The target, a YheU family protein from Gammaproteobacteria: MIIDPSFLSPDALDGLINDYCLRDWGLNDVEAPLETRKSQVQQALKQGKLVIQYSEEEESAHIMSADSLGLDN

The starting binder, a nanobody of 120 residues: QVQLQESGGGLVQAGGSLRLSCAASGSNFRDMTMGWYRQAPGKEREFVAGIDSDGTTGYADSVKGRFTISRDNDTVYLQMNSLKPEDTAVYYCAALDVNPYNPSRLKIYWGQGTQVTVSS

Co-folded model of the target and the binder:
Amino acid sequence: MIIDPSFLSPDALDGLINDYCLRDWGLNDVEAPLETRKSQVQQALKQGKLVIQYSEEEESAHIMSADSLGLDN
Amino acid sequence: QVQLQESGGGLVQAGGSLRLSCAASGSNFRDMTMGWYRQAPGKEREFVAGIDSDGTTGYADSVKGRFTISRDNDTVYLQMNSLKPEDTAVYYCAALDVNPYNPSRLKIYWGQGTQVTVSS
């Protein structure tokens, strides 16, 4: 299930964005400022290139590429 | 832990208005973000509007300027104006319970839904 970023509190949304940025750059934490990466994720969410998927079974939400959900997976 | 009950749905002509209510009970719902989703036949459930505990609101683009979400102690409201046939759906109240120690851990509580039908 896709949830809208506006349904999350600012703190919850920030936490998800932070986790996504750290997960994406876990192998190279020294390259780019986290704030710049978070801003890029915010813009991608606004554009619909990234979405927030909620799993009721796992009781969790994760940011992911919209393309990944549009393909057989 | 949280129980939600919608009311206020019905049949209305295009251009008309309806006000949905969602009565909440249980623990800690005042700290939760509350909102409305809707599901039209043959479509996936989609976000309509949300309101956090501080009163900050968010809306889907398709309803901006026409719908207003608000809340008081026990109840969340959706004022729906300038209704269109495309707004026909079952409207679900939702409450978002976020783990304060891990924001990726969250649960959505759902109401049973209330039918809104907009005739041309």

The site joined two parts of the target: the N-terminal stretch from Met1 to Leu16, made of loop and helix, and the strands and connecting loop from Tyr54 to Ala61. Both chains are numbered sequentially, so the nanobody's positions follow no antibody scheme. All the structures and outcomes here were computed, and none was checked by experiment.

In the starting model, the target's Phe7 was surrounded by the binder's Thr33 from CDR1, Tyr37 and Phe47 from the framework, and Leu96 and Ile108 from CDR3. CDR3 also lay along the target's strand, where the binder's Ser104 and Leu106 made main-chain hydrogen bonds with Ala61 and Glu59 respectively. This design was the first baseline, and a mutant replaced the baseline only by improving on it.

The first mutant combined Gly35 to Phe in CDR1 with Asp52 to Phe in CDR2, and was predicted to be very harmful. Gly35 had only grazed the target's Phe7, and Asp52 its Pro10. With both rings added, the binder could no longer be placed reliably on the target. A glycine can be useful simply for the space it leaves, so crowding near Phe7 was a plausible cause, but the effects of the two mutations could not be separated.

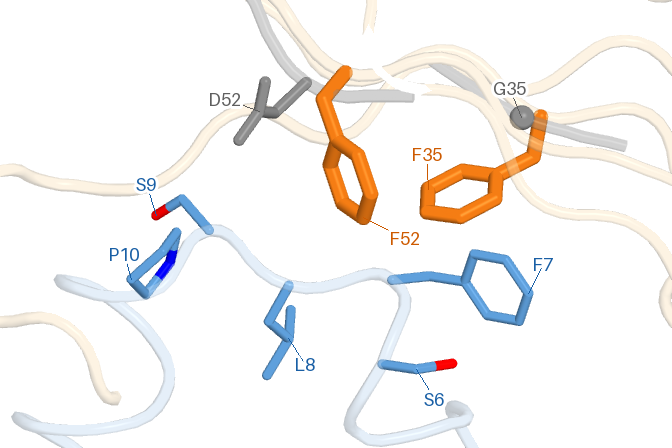
Gly35 to Phe and Asp52 to Phe beside the target's Ser6 through Pro10, with old side chains gray, new ones orange and target residues blue. Only one of the repeated predictions is pictured each time, with dashes for its possible hydrogen bonds; the text follows the consensus of the predictions, so the two can differ.

Ile108 to Glu, in CDR3, was expected to reduce affinity sharply. The isoleucine had rested against the target's Phe7 and Tyr54 while its backbone hydrogen-bonded to Tyr54, and the mutant gave no trustworthy binding arrangement. A carboxylate is costly to strip of water, and these aromatic neighbors probably offered little in return.

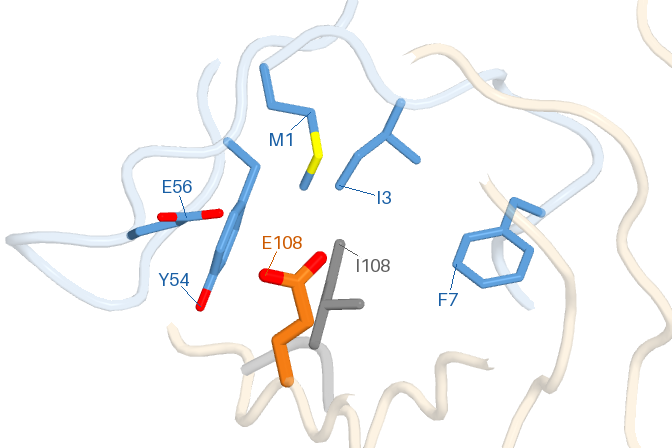
Ile108 to Glu, with the target's Phe7, Tyr54 and Glu56.

Ile108 to Trp was predicted to be very harmful as well. Again no dependable complex emerged, so there were no new contacts to inspect. Tryptophan is largely nonpolar, which suggested that the space by the target's Phe7 and Tyr54 selected for size and shape as well as hydrophobicity.

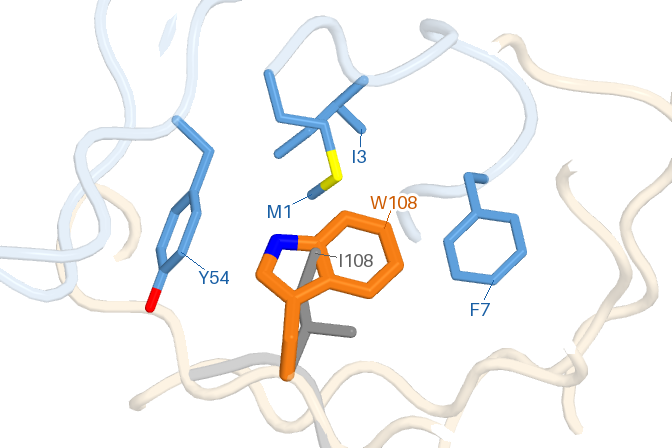
Ile108 to Trp among the target's Met1, Ile3, Phe7 and Tyr54.

Ile108 to Leu was predicted to be harmless, though no improvement. Leucine preserved the contacts with the target's Phe7 and Tyr54, including the backbone hydrogen bond, and also reached Met1. An aliphatic side chain of the same volume apparently served equally well, and the baseline kept its isoleucine.

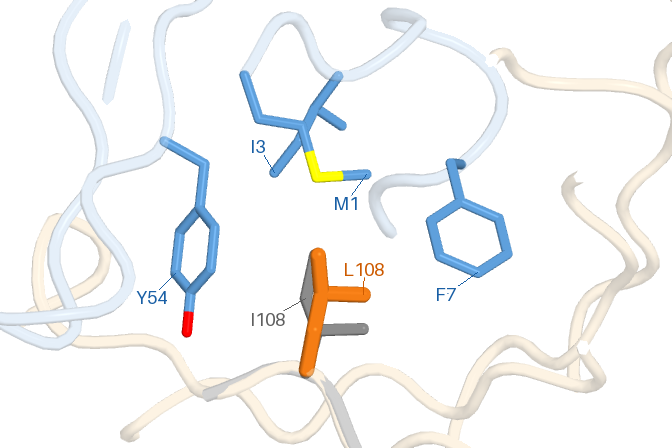
Ile108 to Leu, shown with Met1, Ile3, Phe7 and Tyr54 of the target.

Near the start of CDR3, Leu96 to Phe was expected to hurt. Leu96 had sat against the target's Phe7 and Leu8, and with phenylalanine the binder's placement became uncertain. The broad, rigid ring may have fitted poorly where the smaller leucine had nestled.

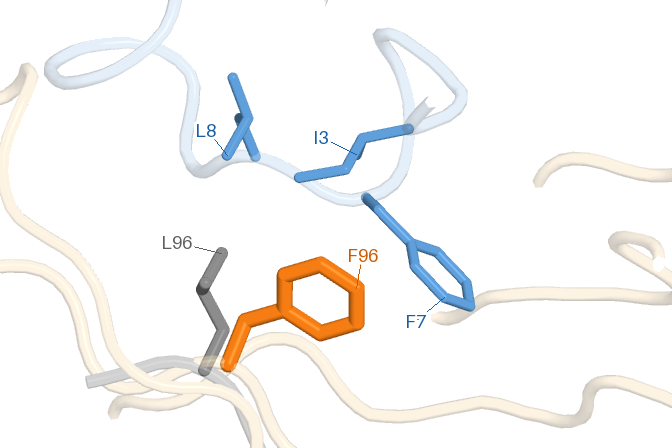
Leu96 to Phe next to the target's Ile3, Phe7 and Leu8.

Met34 to Leu, in CDR1, left the predicted affinity about where it was. Both residues made only glancing contact with the target's Phe7. This side chain usually points into a nanobody's own core, which would explain why a conservative swap mattered so little. It was not carried forward.

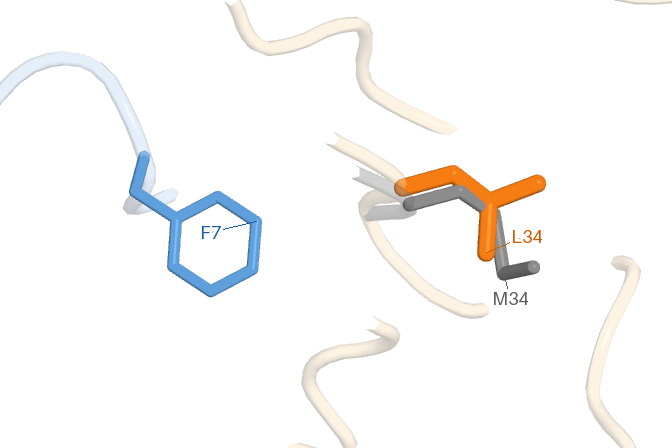
Met34 to Leu, with the target's Phe7.

Leu96 to Ile was also predicted to be neutral. Isoleucine still lay against the target's Phe7 and Leu8, although the binder's Ile108 lost its packing with Phe7. The position seemed to tolerate a different branching pattern better than a ring, and the starting design remained the baseline.

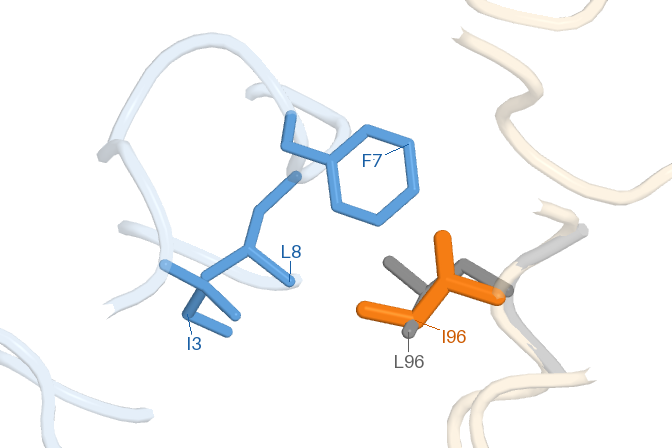
Leu96 to Ile near Ile3, Phe7 and Leu8 of the target.

Further along CDR3, Leu106 to Met was expected to enhance affinity. Leucine had touched the target's Tyr54 and Ala61 and paired its backbone with that of Glu59. Methionine retained all of this and extended to Leu8. Its longer, unbranched chain probably let it bridge the strand and the N-terminal stretch with nonpolar contacts. This mutant became the baseline.

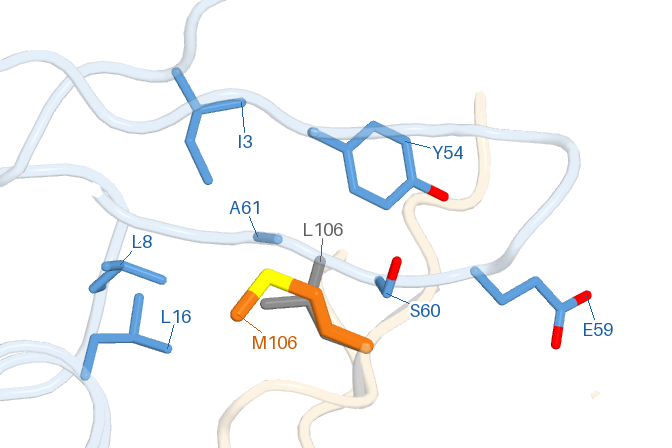
Leu106 to Met amid the target's Leu8, Leu16, Tyr54, Glu59 and Ala61.

On that background, Ser104 to Leu together with Arg105 to Glu was predicted to make little difference. Leu104 kept the main-chain bond to the target's Ala61 and added contacts with Leu16 and Asp19. Arg105 had hydrogen-bonded to the backbone of the target's Glu58, whereas Glu105 merely brushed Glu59 and Ser60. Elsewhere, the binder's Ala94 settled against Phe7 and its Met106 against Leu16. Extra packing may have offset the lost bond and the placing of an acid beside an acidic loop, but neither mutation was tried alone, and neither was kept.

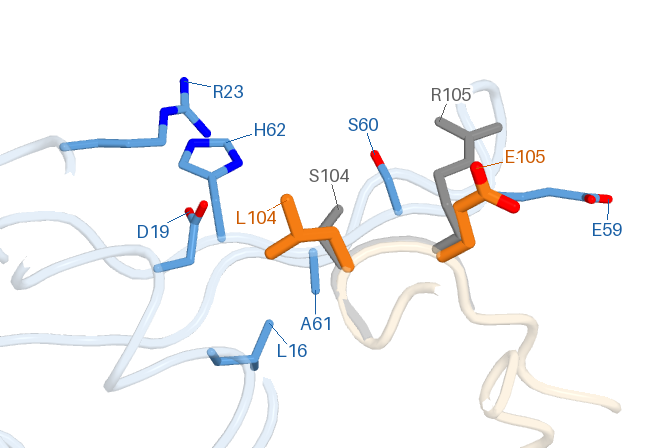
Ser104 to Leu and Arg105 to Glu, with the target's Leu16, Asp19 and Glu59 through His62.

Ser104 to Gly, paired with Met106 to Leu, was expected to reduce affinity. Both main-chain bonds to the target's strand survived, but residue 106 no longer reached the target's Leu8. Since this undid the earlier gain, the reversion could have accounted for the loss. Whether glycine's flexibility added a cost was unclear, and Met106 stayed.

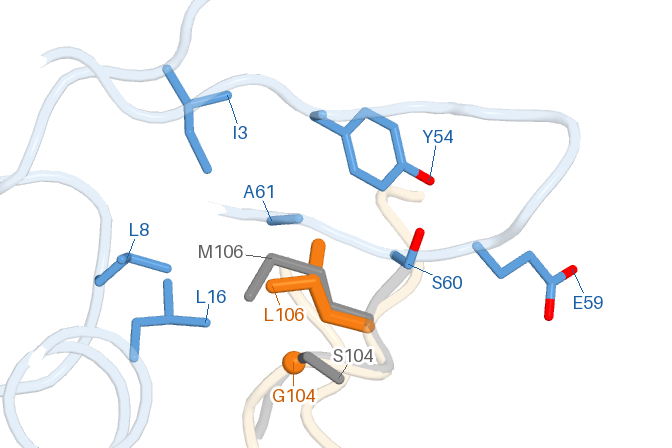
Ser104 to Gly and Met106 to Leu by the target's Leu8, Tyr54, Glu59 and Ala61.

At the base of CDR3, Ala94 to Phe was predicted to be severely harmful. Alanine had been just within reach of the target's Phe7. The new ring pressed against it, while the binder's Thr33 lost its own contact with that residue. The added bulk may have shifted Phe7 from its seat, so that a new contact came at the expense of the overall fit.

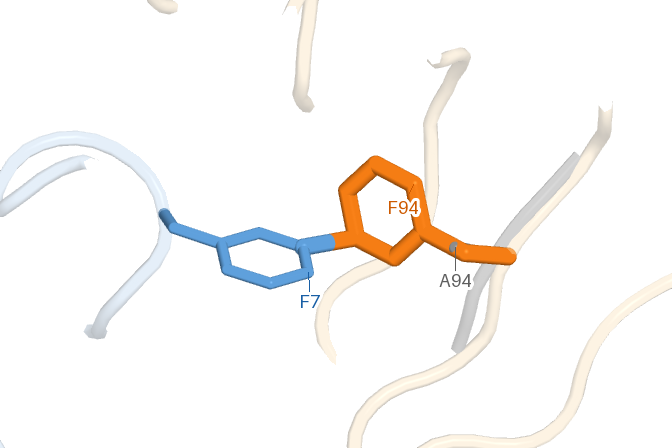
Ala94 to Phe beside the target's Phe7.

The combination of Thr56 to Ile in CDR2 and Leu96 to Val in CDR3 was predicted to be helpful. Thr56 had made no consistent contact, and isoleucine lightly touched the target's Pro10. Valine still met the target's Phe7 and Leu8. In addition, the binder's Thr33 gained a hydrogen bond to the backbone of Ser9, and its Ala94 closed up against Phe7. A shorter residue at 96 might have let the target sit deeper, though the credit belonged to the pair. Both mutations joined Met106 in the baseline.

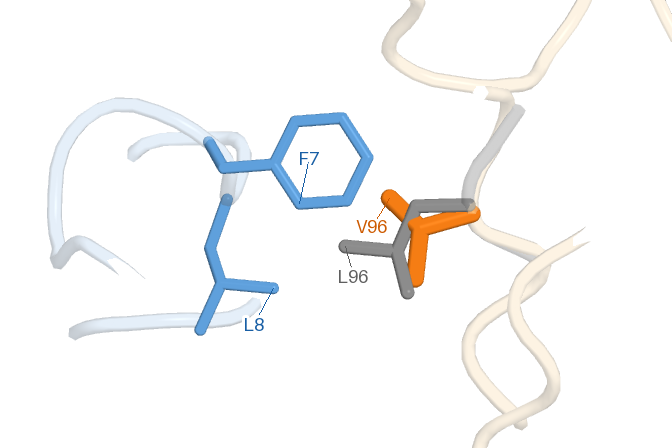
Leu96 to Val, with Phe7 and Leu8 of the target.

Thr33 to His, in CDR1, was expected to hurt. Threonine had touched the target's Phe7 and bonded to the backbone of Ser9. Histidine lay against Phe7, Leu8 and Ser9 and made hydrogen bonds to their backbone. These richer contacts did not explain the loss, although burying a larger polar ring may have carried a cost.

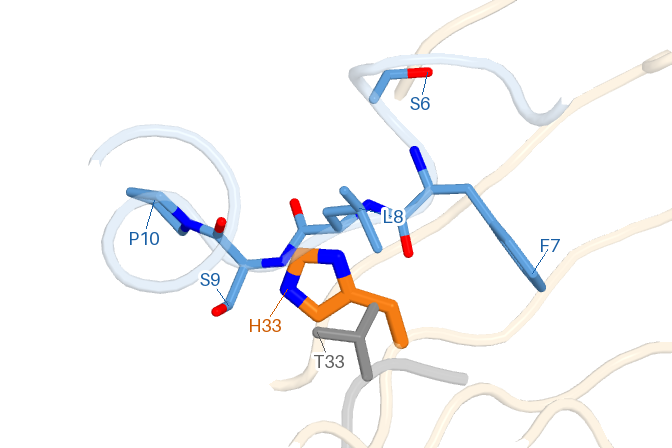
Thr33 to His alongside the target's Ser6 through Pro10.

A double mutant in CDR3, Pro103 to Asn with Ile108 to Tyr, was expected to reduce affinity greatly. Asn103 added the target's Ala12 to the proline's contact with Gly15. Tyr108 kept the isoleucine's partners and also reached the target's Met1 and Ile3. Meanwhile, the binder's Tyr37 lost Met1, and the backbone of its Met106 gained a hydrogen bond to Tyr54. Crowding by a ring at 108 would agree with the tryptophan result, but removing the proline could have contributed too.

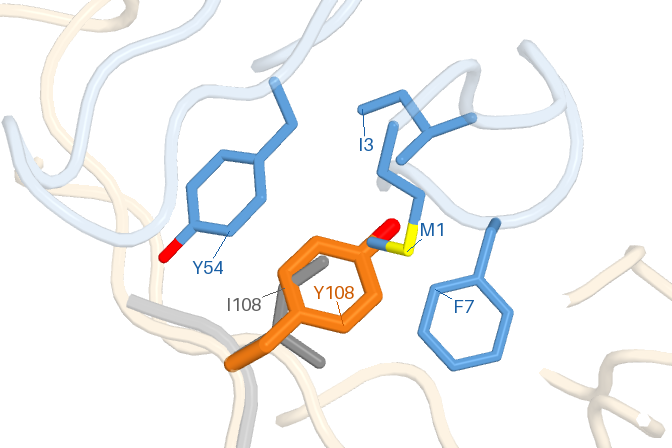
Ile108 to Tyr among the target's Met1, Ile3, Phe7 and Tyr54.

Met34 to Ile was predicted to be harmless but brought no gain, so methionine stayed. Like leucine before it, isoleucine scarcely met the target's Phe7. The hydrogen bond from the binder's Thr33 to the target's Ser9 disappeared without evident cost, suggesting that it contributed little.

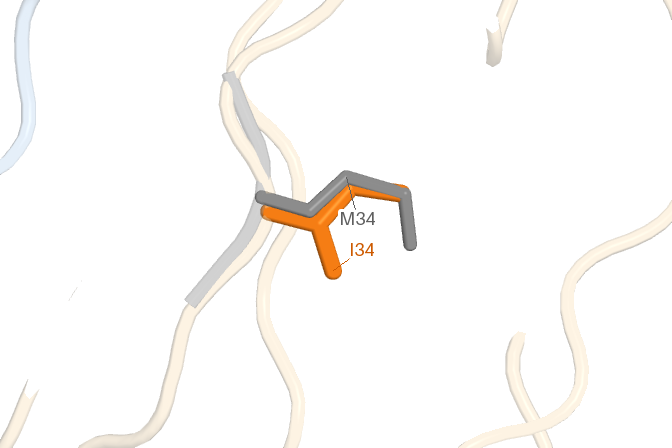
Met34 to Ile, with no target residue near enough to be drawn.

Pro103 to Leu, made on its own, was predicted to be harmful. Proline had rested on Gly15 in the target's helix, and leucine touched both Gly15 and Ala12, so lost contact was not the explanation. Proline restricts the backbone, and it may have helped to shape CDR3 just ahead of the residues that paired with the target's strand.

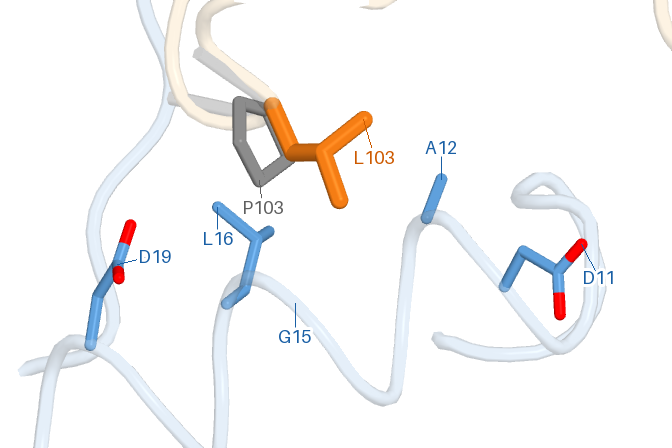
Pro103 to Leu facing the target's Ala12, Gly15 and Leu16.

In CDR2, Asp52 to Val was expected to help. In this baseline the aspartate lay against the target's Ser9, and valine did the same, while the binder's Thr33 lost its bond to the Ser9 backbone. The contacts alone therefore gave no reason for the gain. Possibly a small neutral side chain was cheaper to bury than a carboxylate, especially against an acidic target. Val52 was carried into the baseline.

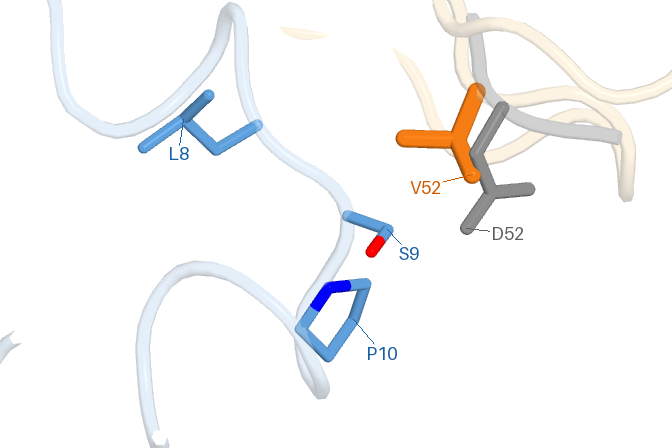
Asp52 to Val near the target's Leu8, Ser9 and Pro10.

Ala94 to Leu was expected to hurt badly. Leucine touched the target's Phe7, as alanine by now did, but the surroundings rearranged. The binder's Tyr37, Phe47 and Val96 lost their packing with Phe7, Ser6 and Leu8 respectively. New hydrogen bonds, from the binder's Thr33 and Tyr37 to the target's backbone and from the Met106 backbone to Tyr54, did not compensate. As with phenylalanine here, the larger residue seemed to take up room that Phe7 needed.

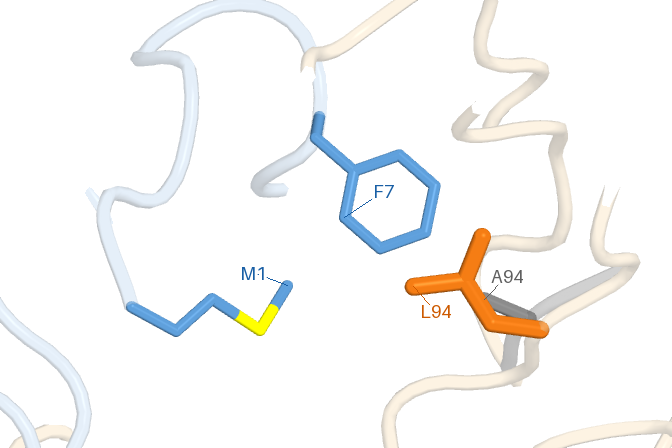
Ala94 to Leu, with Met1 and Phe7 of the target.

Gly35 to Asp, in CDR1, was predicted to be very harmful. Aspartate pressed on the target's Phe7, which glycine had only skimmed, and the binder's Phe47, Ile56 and Val96 lost their packing with Ser6, Pro10 and Leu8 respectively. Both volume and charge were probably unwelcome beside that ring. The result also fitted the idea that filling position 35 had contributed to the loss in the first mutant.

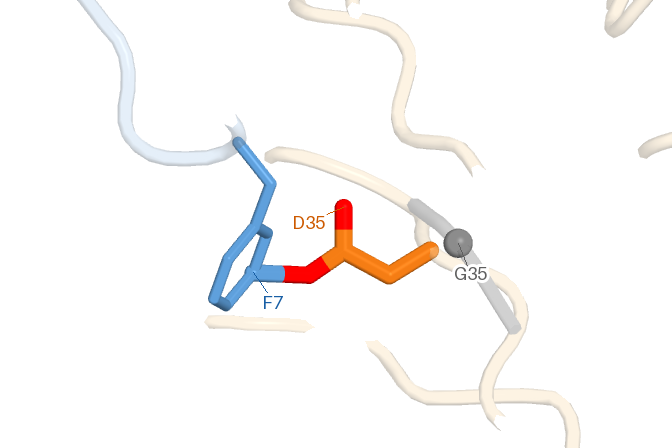
Gly35 to Asp next to the target's Phe7.

The best design thus carried Asp52 to Val, Thr56 to Ile, Leu96 to Val and Leu106 to Met. It was predicted to be a large improvement on the start, although confidence in its modelled interface was only moderate.

Its sequence: QVQLQESGGGLVQAGGSLRLSCAASGSNFRDMTMGWYRQAPGKEREFVAGIVSDGITGYADSVKGRFTISRDNDTVYLQMNSLKPEDTAVYYCAAVDVNPYNPSRMKIYWGQGTQVTVSS

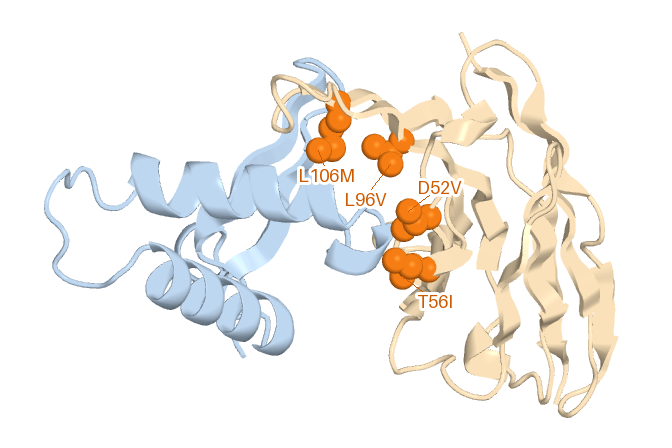
The final complex, with the target pale blue, the binder pale orange and the side chains that differ from the start as orange spheres.

Taken together, the predictions favored a binder that cradled the target's Phe7 without crowding it. The binder's Thr33, Tyr37, Phe47, Val96 and Ile108 lined that cradle, and Gly35 and Ala94 appeared to leave the necessary room. Aliphatic side chains suited positions 96 (valine, leucine or isoleucine) and 108 (isoleucine or leucine). Along the target's strand, the favored design kept main-chain pairing through residues 104 and 106, with proline at 103, a flexible methionine at 106 reaching the target's Leu8, and Lys107 in a salt bridge with Glu59, though that lysine was never varied. Beside the target's Ser9 and Pro10, valine was preferred to aspartate at 52, while isoleucine at 56 was supported only as part of a pair.

The predictions argued against bulk at 35 or 94, rings at 33, 96 or 108, an acid next to Phe7, and replacing Pro103. Several such mutants gained contacts and still fared worse, so a new contact was best judged by what it displaced and what it buried.